Side-chain requirements of a minibinder for YdeE

A tryptophan, presented on a helix one turn from an arginine, marks the site studied here on YdeE, a putative transcriptional regulator from Thermoactinomycetaceae. All structures and binding outcomes below are computed predictions, and none comes from an experiment.

The target sequence, possibly a single domain of the protein, is: MQGRILTKESFQFMGIGWTGPYTMSREIPHIWENFISRIKEIPNQVQPGVFVSPCHDRVTDFTCYIGVEVDSANQVPKGMLTLTVPTQRYAVFVHKGPIKTTPETYRKAWTWIERMGYIKDHSTLGLEVFDKRYIPSIDDPGSPDNMYEIYIPIKKK

The starting minibinder, of 91 residues, is: MKVKRLVQRVPDEDGNILEEVAEDGNGDPAPKSPEYEDDRISAELRKDPDGEVTLIVRIKKEPPTPEDVEEARDWARQILRYLFAYGEDDD

In the starting model, the binder lays a helix across the site. Its Trp75 meets target Pro103, Arg107 and Trp110, while its Arg81 and Tyr82 reach target Glu128. Binder strand and loop residues between Tyr36 and Ile41 lie beside target Arg107. Each mutant is made from, and compared with, the best binder so far, called the working design. Its mutations are carried forward only where stated.

(1) Mutating tyrosine 82 to arginine and phenylalanine 84 to asparagine is predicted to weaken binding greatly. On the binder helix, Tyr82 rests against target Ile99, Thr102, Pro103 and Tyr106 and hydrogen-bonds to Glu128, while Phe84 covers target Thr23. The mutant cannot be placed reliably, so its contacts are unknown, although the loss of aromatic surface is a plausible cause.

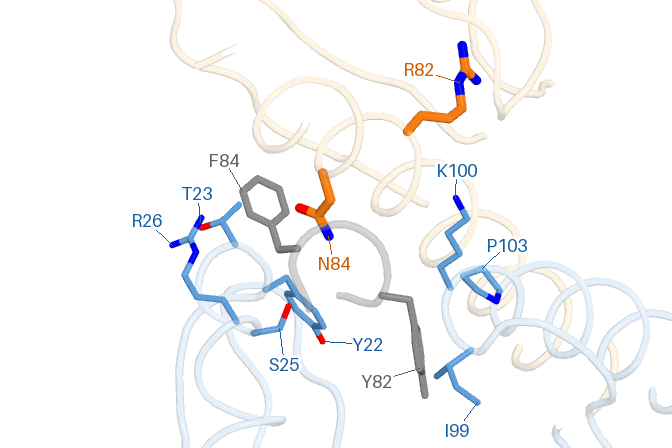
Tyrosine 82 to arginine and phenylalanine 84 to asparagine are overlaid on the earlier pose, with old side chains gray, new ones orange and target residues, including Thr23, Ile99 and Pro103, blue. Only one of the repeated predictions is pictured each time, with dashes for its possible hydrogen bonds; the discussion ignores those that don't recur across predictions.

(2) With phenylalanine 84 to threonine and tyrosine 86 to glutamine, the mutant is predicted to bind much more weakly. Binder Tyr86, near the end of the helix, normally lies among target Pro29, Ile99, Lys100 and Pro141. No dependable arrangement emerges without this ring and that of Phe84. Smaller polar side chains probably cover these surfaces poorly, but the two effects cannot be separated.

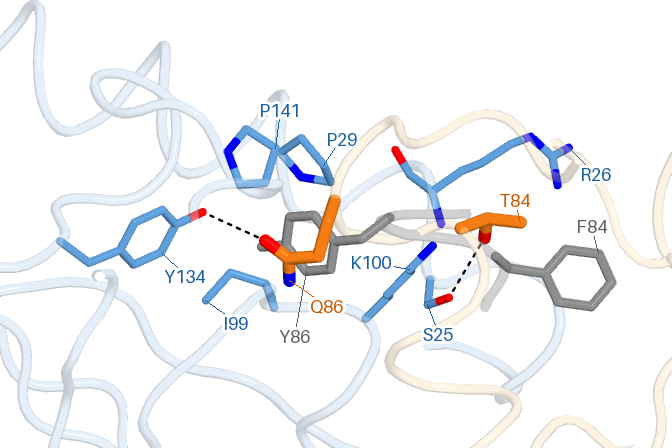
Tyrosine 86 to glutamine and phenylalanine 84 to threonine appear with target Pro29, Ile99, Lys100 and Pro141.

(3) Leucine 18 to valine is expected to reduce affinity sharply. Neither side chain, on the binder's second strand, keeps up a contact with the target, yet the binder shifts position. The contacts do not explain this result.

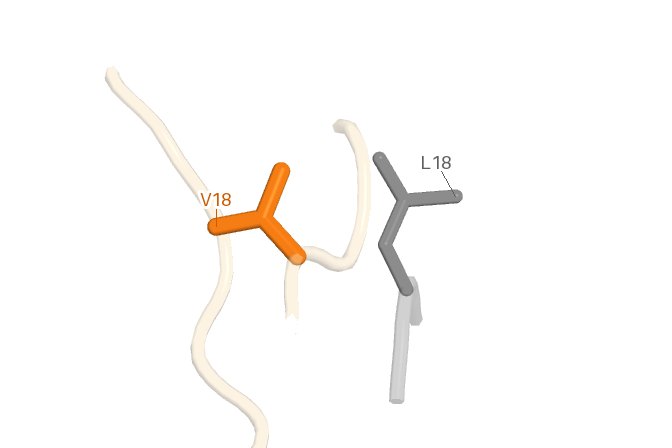
Leucine 18 to valine is shown with the old binder laid onto the new pose and no target residue near enough to draw.

(4) Together, isoleucine 41 to tyrosine and glutamine 78 to valine are predicted to strengthen binding. Binder Gln78 hydrogen-bonds to target Asp57 and touches Trp110, whereas valine nestles against target Pro103, Tyr106 and Trp110, a patch that probably suits a nonpolar group. Binder position 41 leans on target Arg107 before and after. Elsewhere, binder Tyr36 gains a hydrogen bond to the target Lys100 backbone, while binder Arg81 loses its salt bridge to target Glu128. Neither mutation can be credited alone, and both enter the working design.

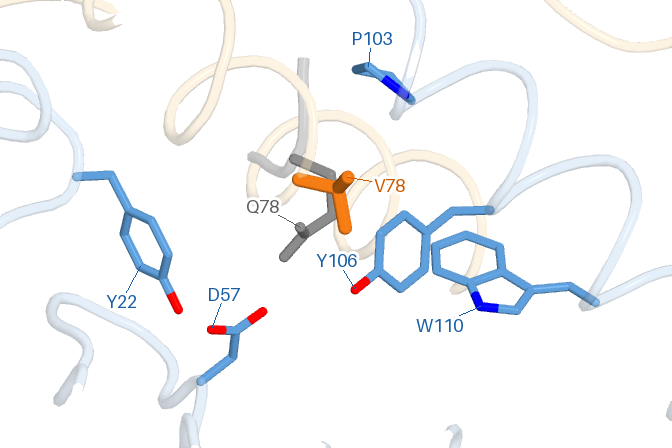
Glutamine 78 to valine is shown among target Asp57, Pro103, Tyr106 and Trp110.

(5) The mutant combining tryptophan 75 to glutamine with arginine 81 to asparagine is predicted to bind far more weakly. Binder Trp75 hydrogen-bonds to the target Pro103 backbone and lies against Arg107 and Trp110. Binder Arg81 contacts target Tyr22 and Phe62 and pairs with Asp57. The shorter replacements presumably cannot span these surfaces, though the model is too uncertain to assign them contacts.

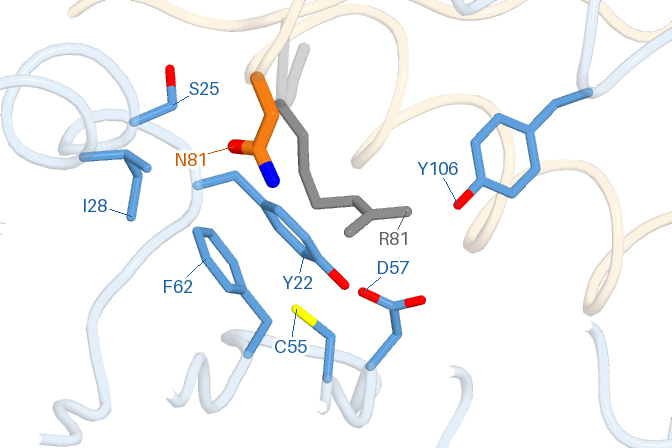
Arginine 81 to asparagine appears beside target Tyr22, Ser25, Asp57 and Phe62.

(6) Glutamate 23 to serine, made with arginine 40 to aspartate, is expected to enhance affinity greatly. In its binder loop, Arg40 pairs with target Glu114 but sits close to the positive charge of target Arg107. Aspartate forms a salt bridge with Arg107 instead, likely turning repulsion into attraction. On the second strand, Ser23 meets target Thr60, where glutamate had no lasting partner. Further contacts form at the edge of the interface: binder Leu6 and Asn26 with target Thr23, and binder Val21 with target Val59. Both mutations are kept, their separate shares unknown.

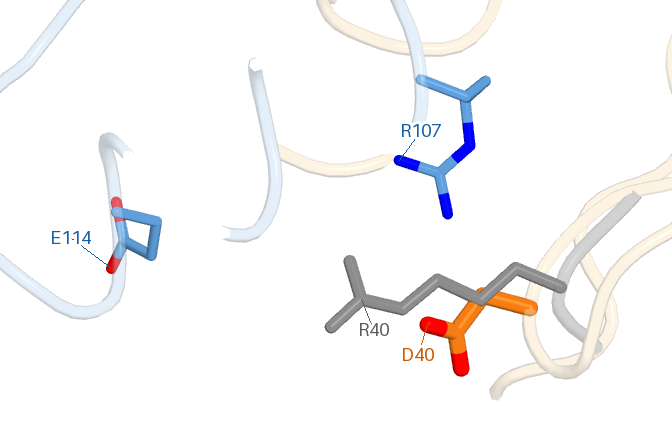
Arginine 40 to aspartate is drawn with target Arg107 and Glu114.

(7) Changing isoleucine 79 to arginine and tyrosine 82 to alanine is predicted to weaken binding severely. Both helix positions still touch target Pro103, but alanine gives up the tyrosine's contact with target Ile99 and Thr102 and its hydrogen bonds to Glu128 and Tyr148. The edge contacts gained in mutant 6 also disappear. The vacated space is a likely cost, and the added charge may contribute.

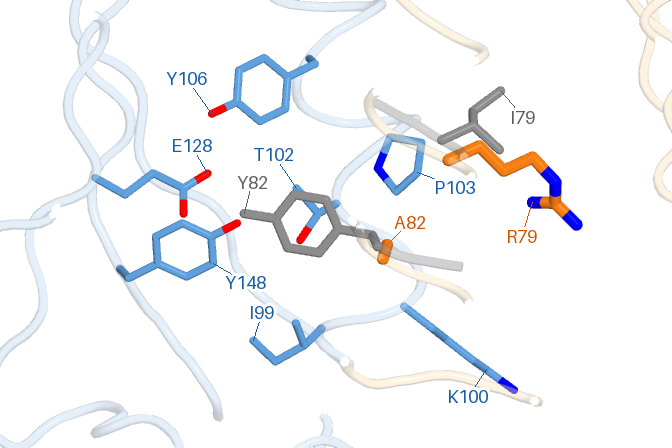
Tyrosine 82 to alanine and isoleucine 79 to arginine appear with target Ile99, Pro103, Glu128 and Tyr148.

(8) Much weaker binding is predicted for leucine 6 to tryptophan with glutamate 70 to glycine. Leu6, on the binder's first strand, touches target Thr23, and Glu70, on its helix, touches target His122. Neither replacement holds a contact, and binder Val21 and Asn26 lose theirs too. The indole may be too bulky here, and glycine may loosen the helix.

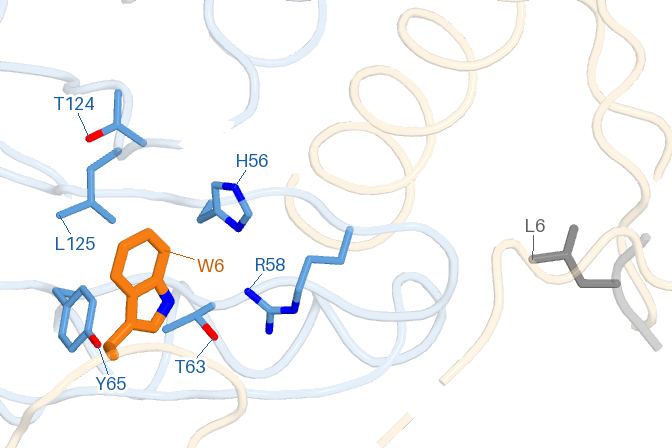
Leucine 6 to tryptophan is shown near target His56, Arg58 and Tyr65, with the old binder laid onto the new pose.

(9) Valine 21 to glutamate and glutamate 88 to aspartate are jointly expected to reduce affinity. Binder Asp88 preserves the loop's salt bridge to target Lys100, but Glu21 abandons the strand's contact with target Val59, and binder Leu6 and Asn26 leave target Thr23. This suggests, without isolating it, a cost for charging a nonpolar contact.

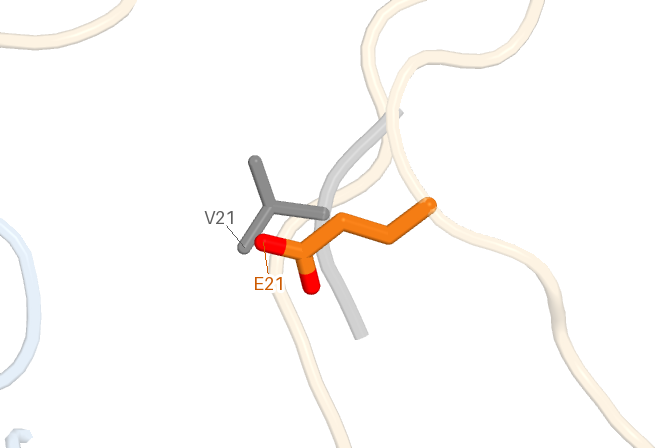
Valine 21 to glutamate is shown with the old binder superimposed on the new pose and no target residue within drawing range.

(10) On its own, arginine 77 to valine is predicted to weaken binding greatly. From the binder helix, arginine extends along target Tyr22, Arg58 and Val59 and hydrogen-bonds to the Arg58 backbone. Valine reaches only target Tyr22 and Asp57, and edge contacts are lost. A long hydrogen-bond donor appears to help secure this target loop.

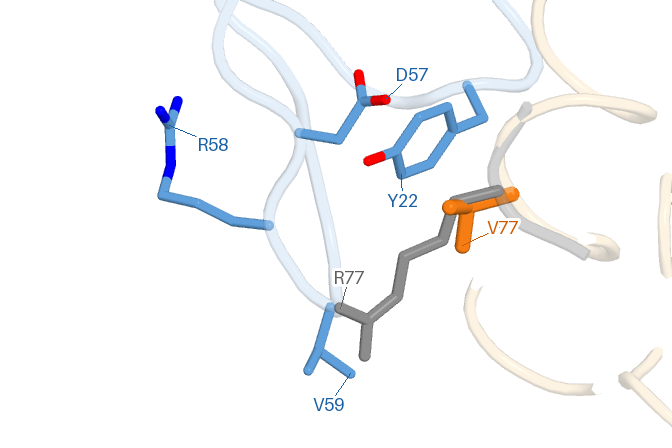
Arginine 77 to valine is drawn with target Tyr22, Asp57, Arg58 and Val59.

(11) The aspartate 89 to tryptophan mutant is predicted to bind more weakly. A salt bridge from the binder's terminal loop to target Arg26 gives way to a glancing contact, and binder Val21 and Asn26 lose their hold. The large ring seems to find little surface to bury in return.

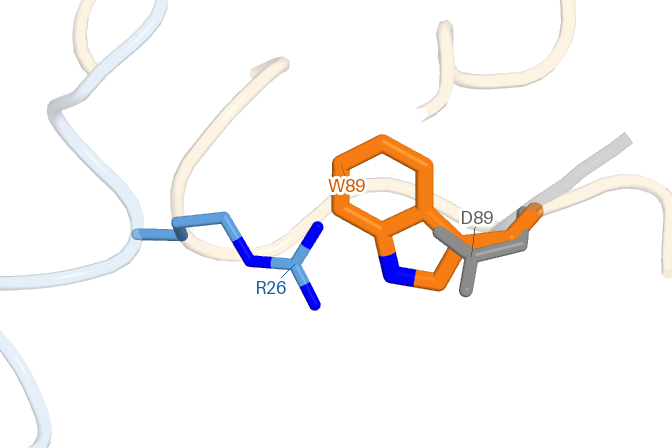
Aspartate 89 to tryptophan appears next to target Arg26.

(12) Aspartate 24 to tyrosine, paired with arginine 81 to histidine, is expected to reduce affinity. Binder position 24 only grazes the target in either form. His81 keeps the backbone hydrogen bond to target Ser25 and the contact with Phe62, and adds Ile28. However, it loses target Tyr22 and the salt bridges that arginine makes with Asp57 and Glu128 in the working design. A shorter, mostly neutral side chain probably serves these acids less well.

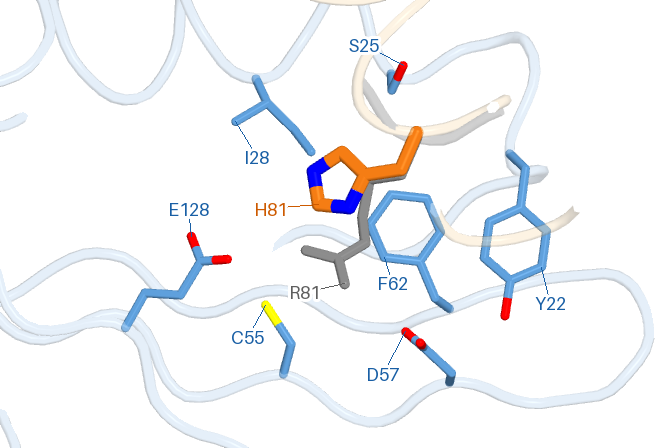
Arginine 81 to histidine is shown among target Tyr22, Ile28, Asp57, Phe62 and Glu128.

(13) Introducing glycine 25 to glutamate and phenylalanine 84 to proline is predicted to weaken binding sharply. Binder loop position 25 loses its faint contact with target Thr23. Pro84 touches target Ser25 and Arg26, but lacks the phenylalanine's contact with Thr23 and its backbone hydrogen bond to Arg26. Edge contacts lapse as well. Either mutation could strain the backbone, since proline disrupts helices and glycine permits unusual turns.

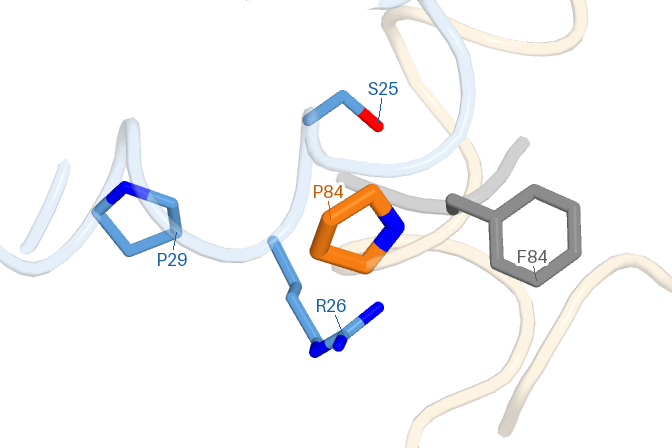
Phenylalanine 84 to proline appears with target Ser25, Arg26 and Pro29, the old binder being laid onto the new pose.

(14) With tryptophan 75 to methionine and glutamate 88 to glutamine, the design is predicted to bind more weakly. Methionine still lies against target Pro103, Arg107 and Trp110, but cannot donate the indole's hydrogen bond to the Pro103 backbone. Binder Gln88, being neutral, forfeits the salt bridge to target Lys100. Either polar loss may matter, as may the lost contacts of binder Val21 and Asn26.

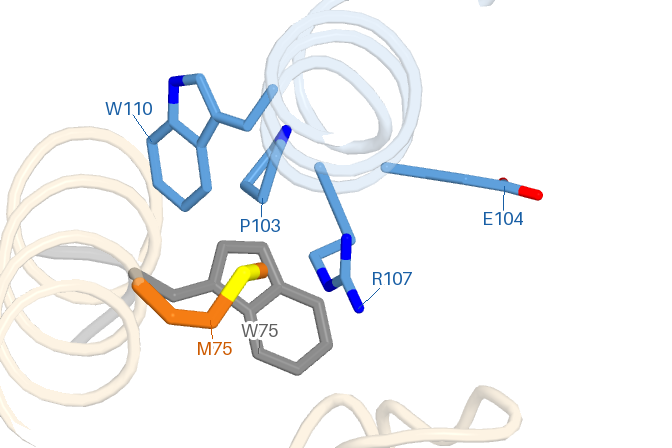
Tryptophan 75 to methionine is drawn with target Pro103, Glu104, Arg107 and Trp110.

(15) Tyrosine 41 to aspartate with tyrosine 86 to valine is expected to reduce affinity greatly. Binder Asp41 adds a salt bridge to target Arg107, while Val86 retains target Lys100 and Pro141 but no longer reaches Pro29 or Ile99. Some edge contacts also go. The new ion pair apparently cannot offset the removal of the aromatic rings.

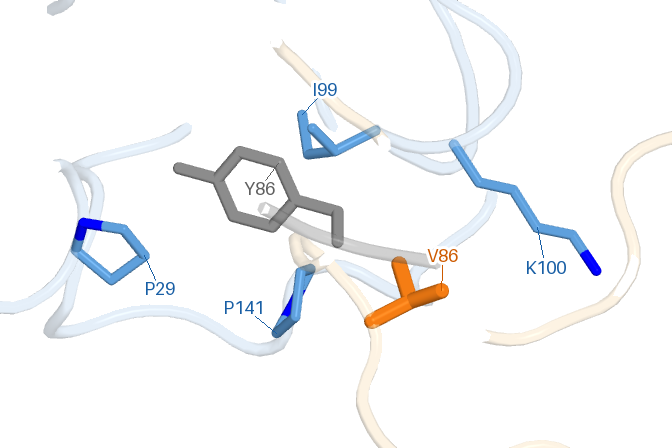
Tyrosine 86 to valine is shown among target Pro29, Ile99, Lys100 and Pro141.

(16) The aspartate 28 to valine mutant is predicted to bind more tightly. In this binder loop, aspartate only skims target Thr23 and Arg26, whereas valine settles against both, probably using their nonpolar portions. Binder Asn26 now hydrogen-bonds to the side chain of target Thr23 rather than its backbone. Binder Asp89 loses its salt bridge to target Arg26, which suggests that this pair is dispensable. Val28 joins the working design.

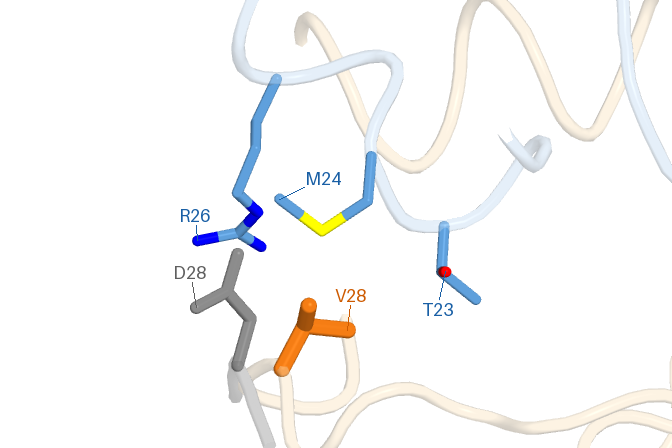
Aspartate 28 to valine appears beside target Thr23, Met24 and Arg26.

(17) Mutating tyrosine 41 to isoleucine and tryptophan 75 to leucine is predicted to weaken binding severely. Binder Ile41, the starting residue, still contacts target Arg107. Leu75 keeps only target Trp110, losing Pro103, Arg107 and the backbone hydrogen bond, and binder Leu6, Gln8 and Val21 also lose contacts. The changes point more to position 75, although the reversion at 41 may share the cost.

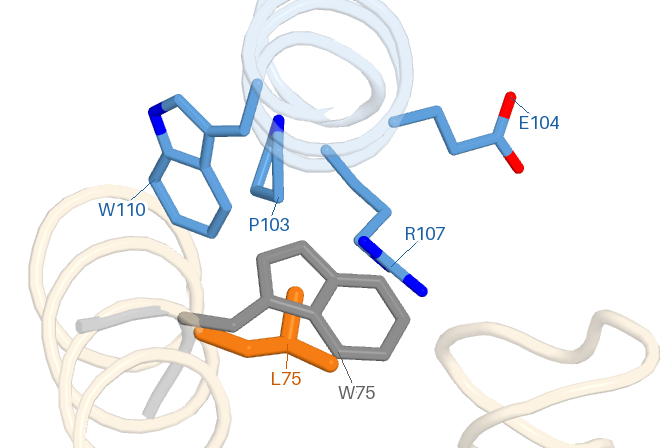
Tryptophan 75 to leucine is drawn with target Pro103, Glu104, Arg107 and Trp110.

The best design overall is mutant 16, which is predicted to bind much more tightly than the start and has a confidently modelled interface. It carries glutamate 23 to serine, aspartate 28 to valine, arginine 40 to aspartate, isoleucine 41 to tyrosine and glutamine 78 to valine.

Its sequence is: MKVKRLVQRVPDEDGNILEEVASDGNGVPAPKSPEYEDDDYSAELRKDPDGEVTLIVRIKKEPPTPEDVEEARDWARVILRYLFAYGEDDD

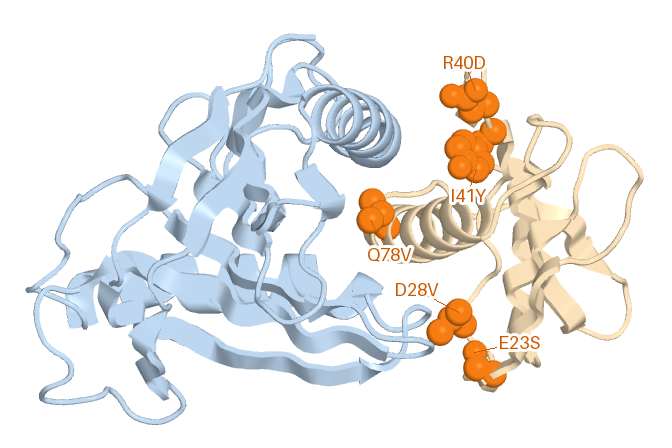
The whole final complex is shown with the target pale blue, the binder pale orange and the side chains that differ from the start as orange spheres.

Against this target, the predictions favor a binder helix whose large side chains combine packing with polar bonds. They favor tryptophan at 75 against target Pro103, Arg107 and Trp110, tyrosine at 82 reaching target Glu128 and Tyr148, and aromatic rings at 84 and 86 over target Thr23, Pro29 and Ile99. Arginine suits binder position 77, by the target Arg58 backbone, and position 81, by target Asp57, while a compact nonpolar residue suits 78. Of these helix preferences, only that at 77 rests on a single mutation; the others are inferred from pairs.

Around the helix, the favored binder has an acid at 40 and tyrosine at 41 facing target Arg107, serine at 23 beside target Thr60, and modest nonpolar side chains at 6, 21 and 28 against the target surface at Thr23, Arg26 and Val59. The predictions disfavor shortening the helix's aromatic residues or arginines, placing proline or glycine within it, and putting a positive charge at binder position 40 or a negative one at 21 or 28. They also favor retaining binder Leu18, where even a conservative mutation away from the interface is predicted to weaken binding greatly.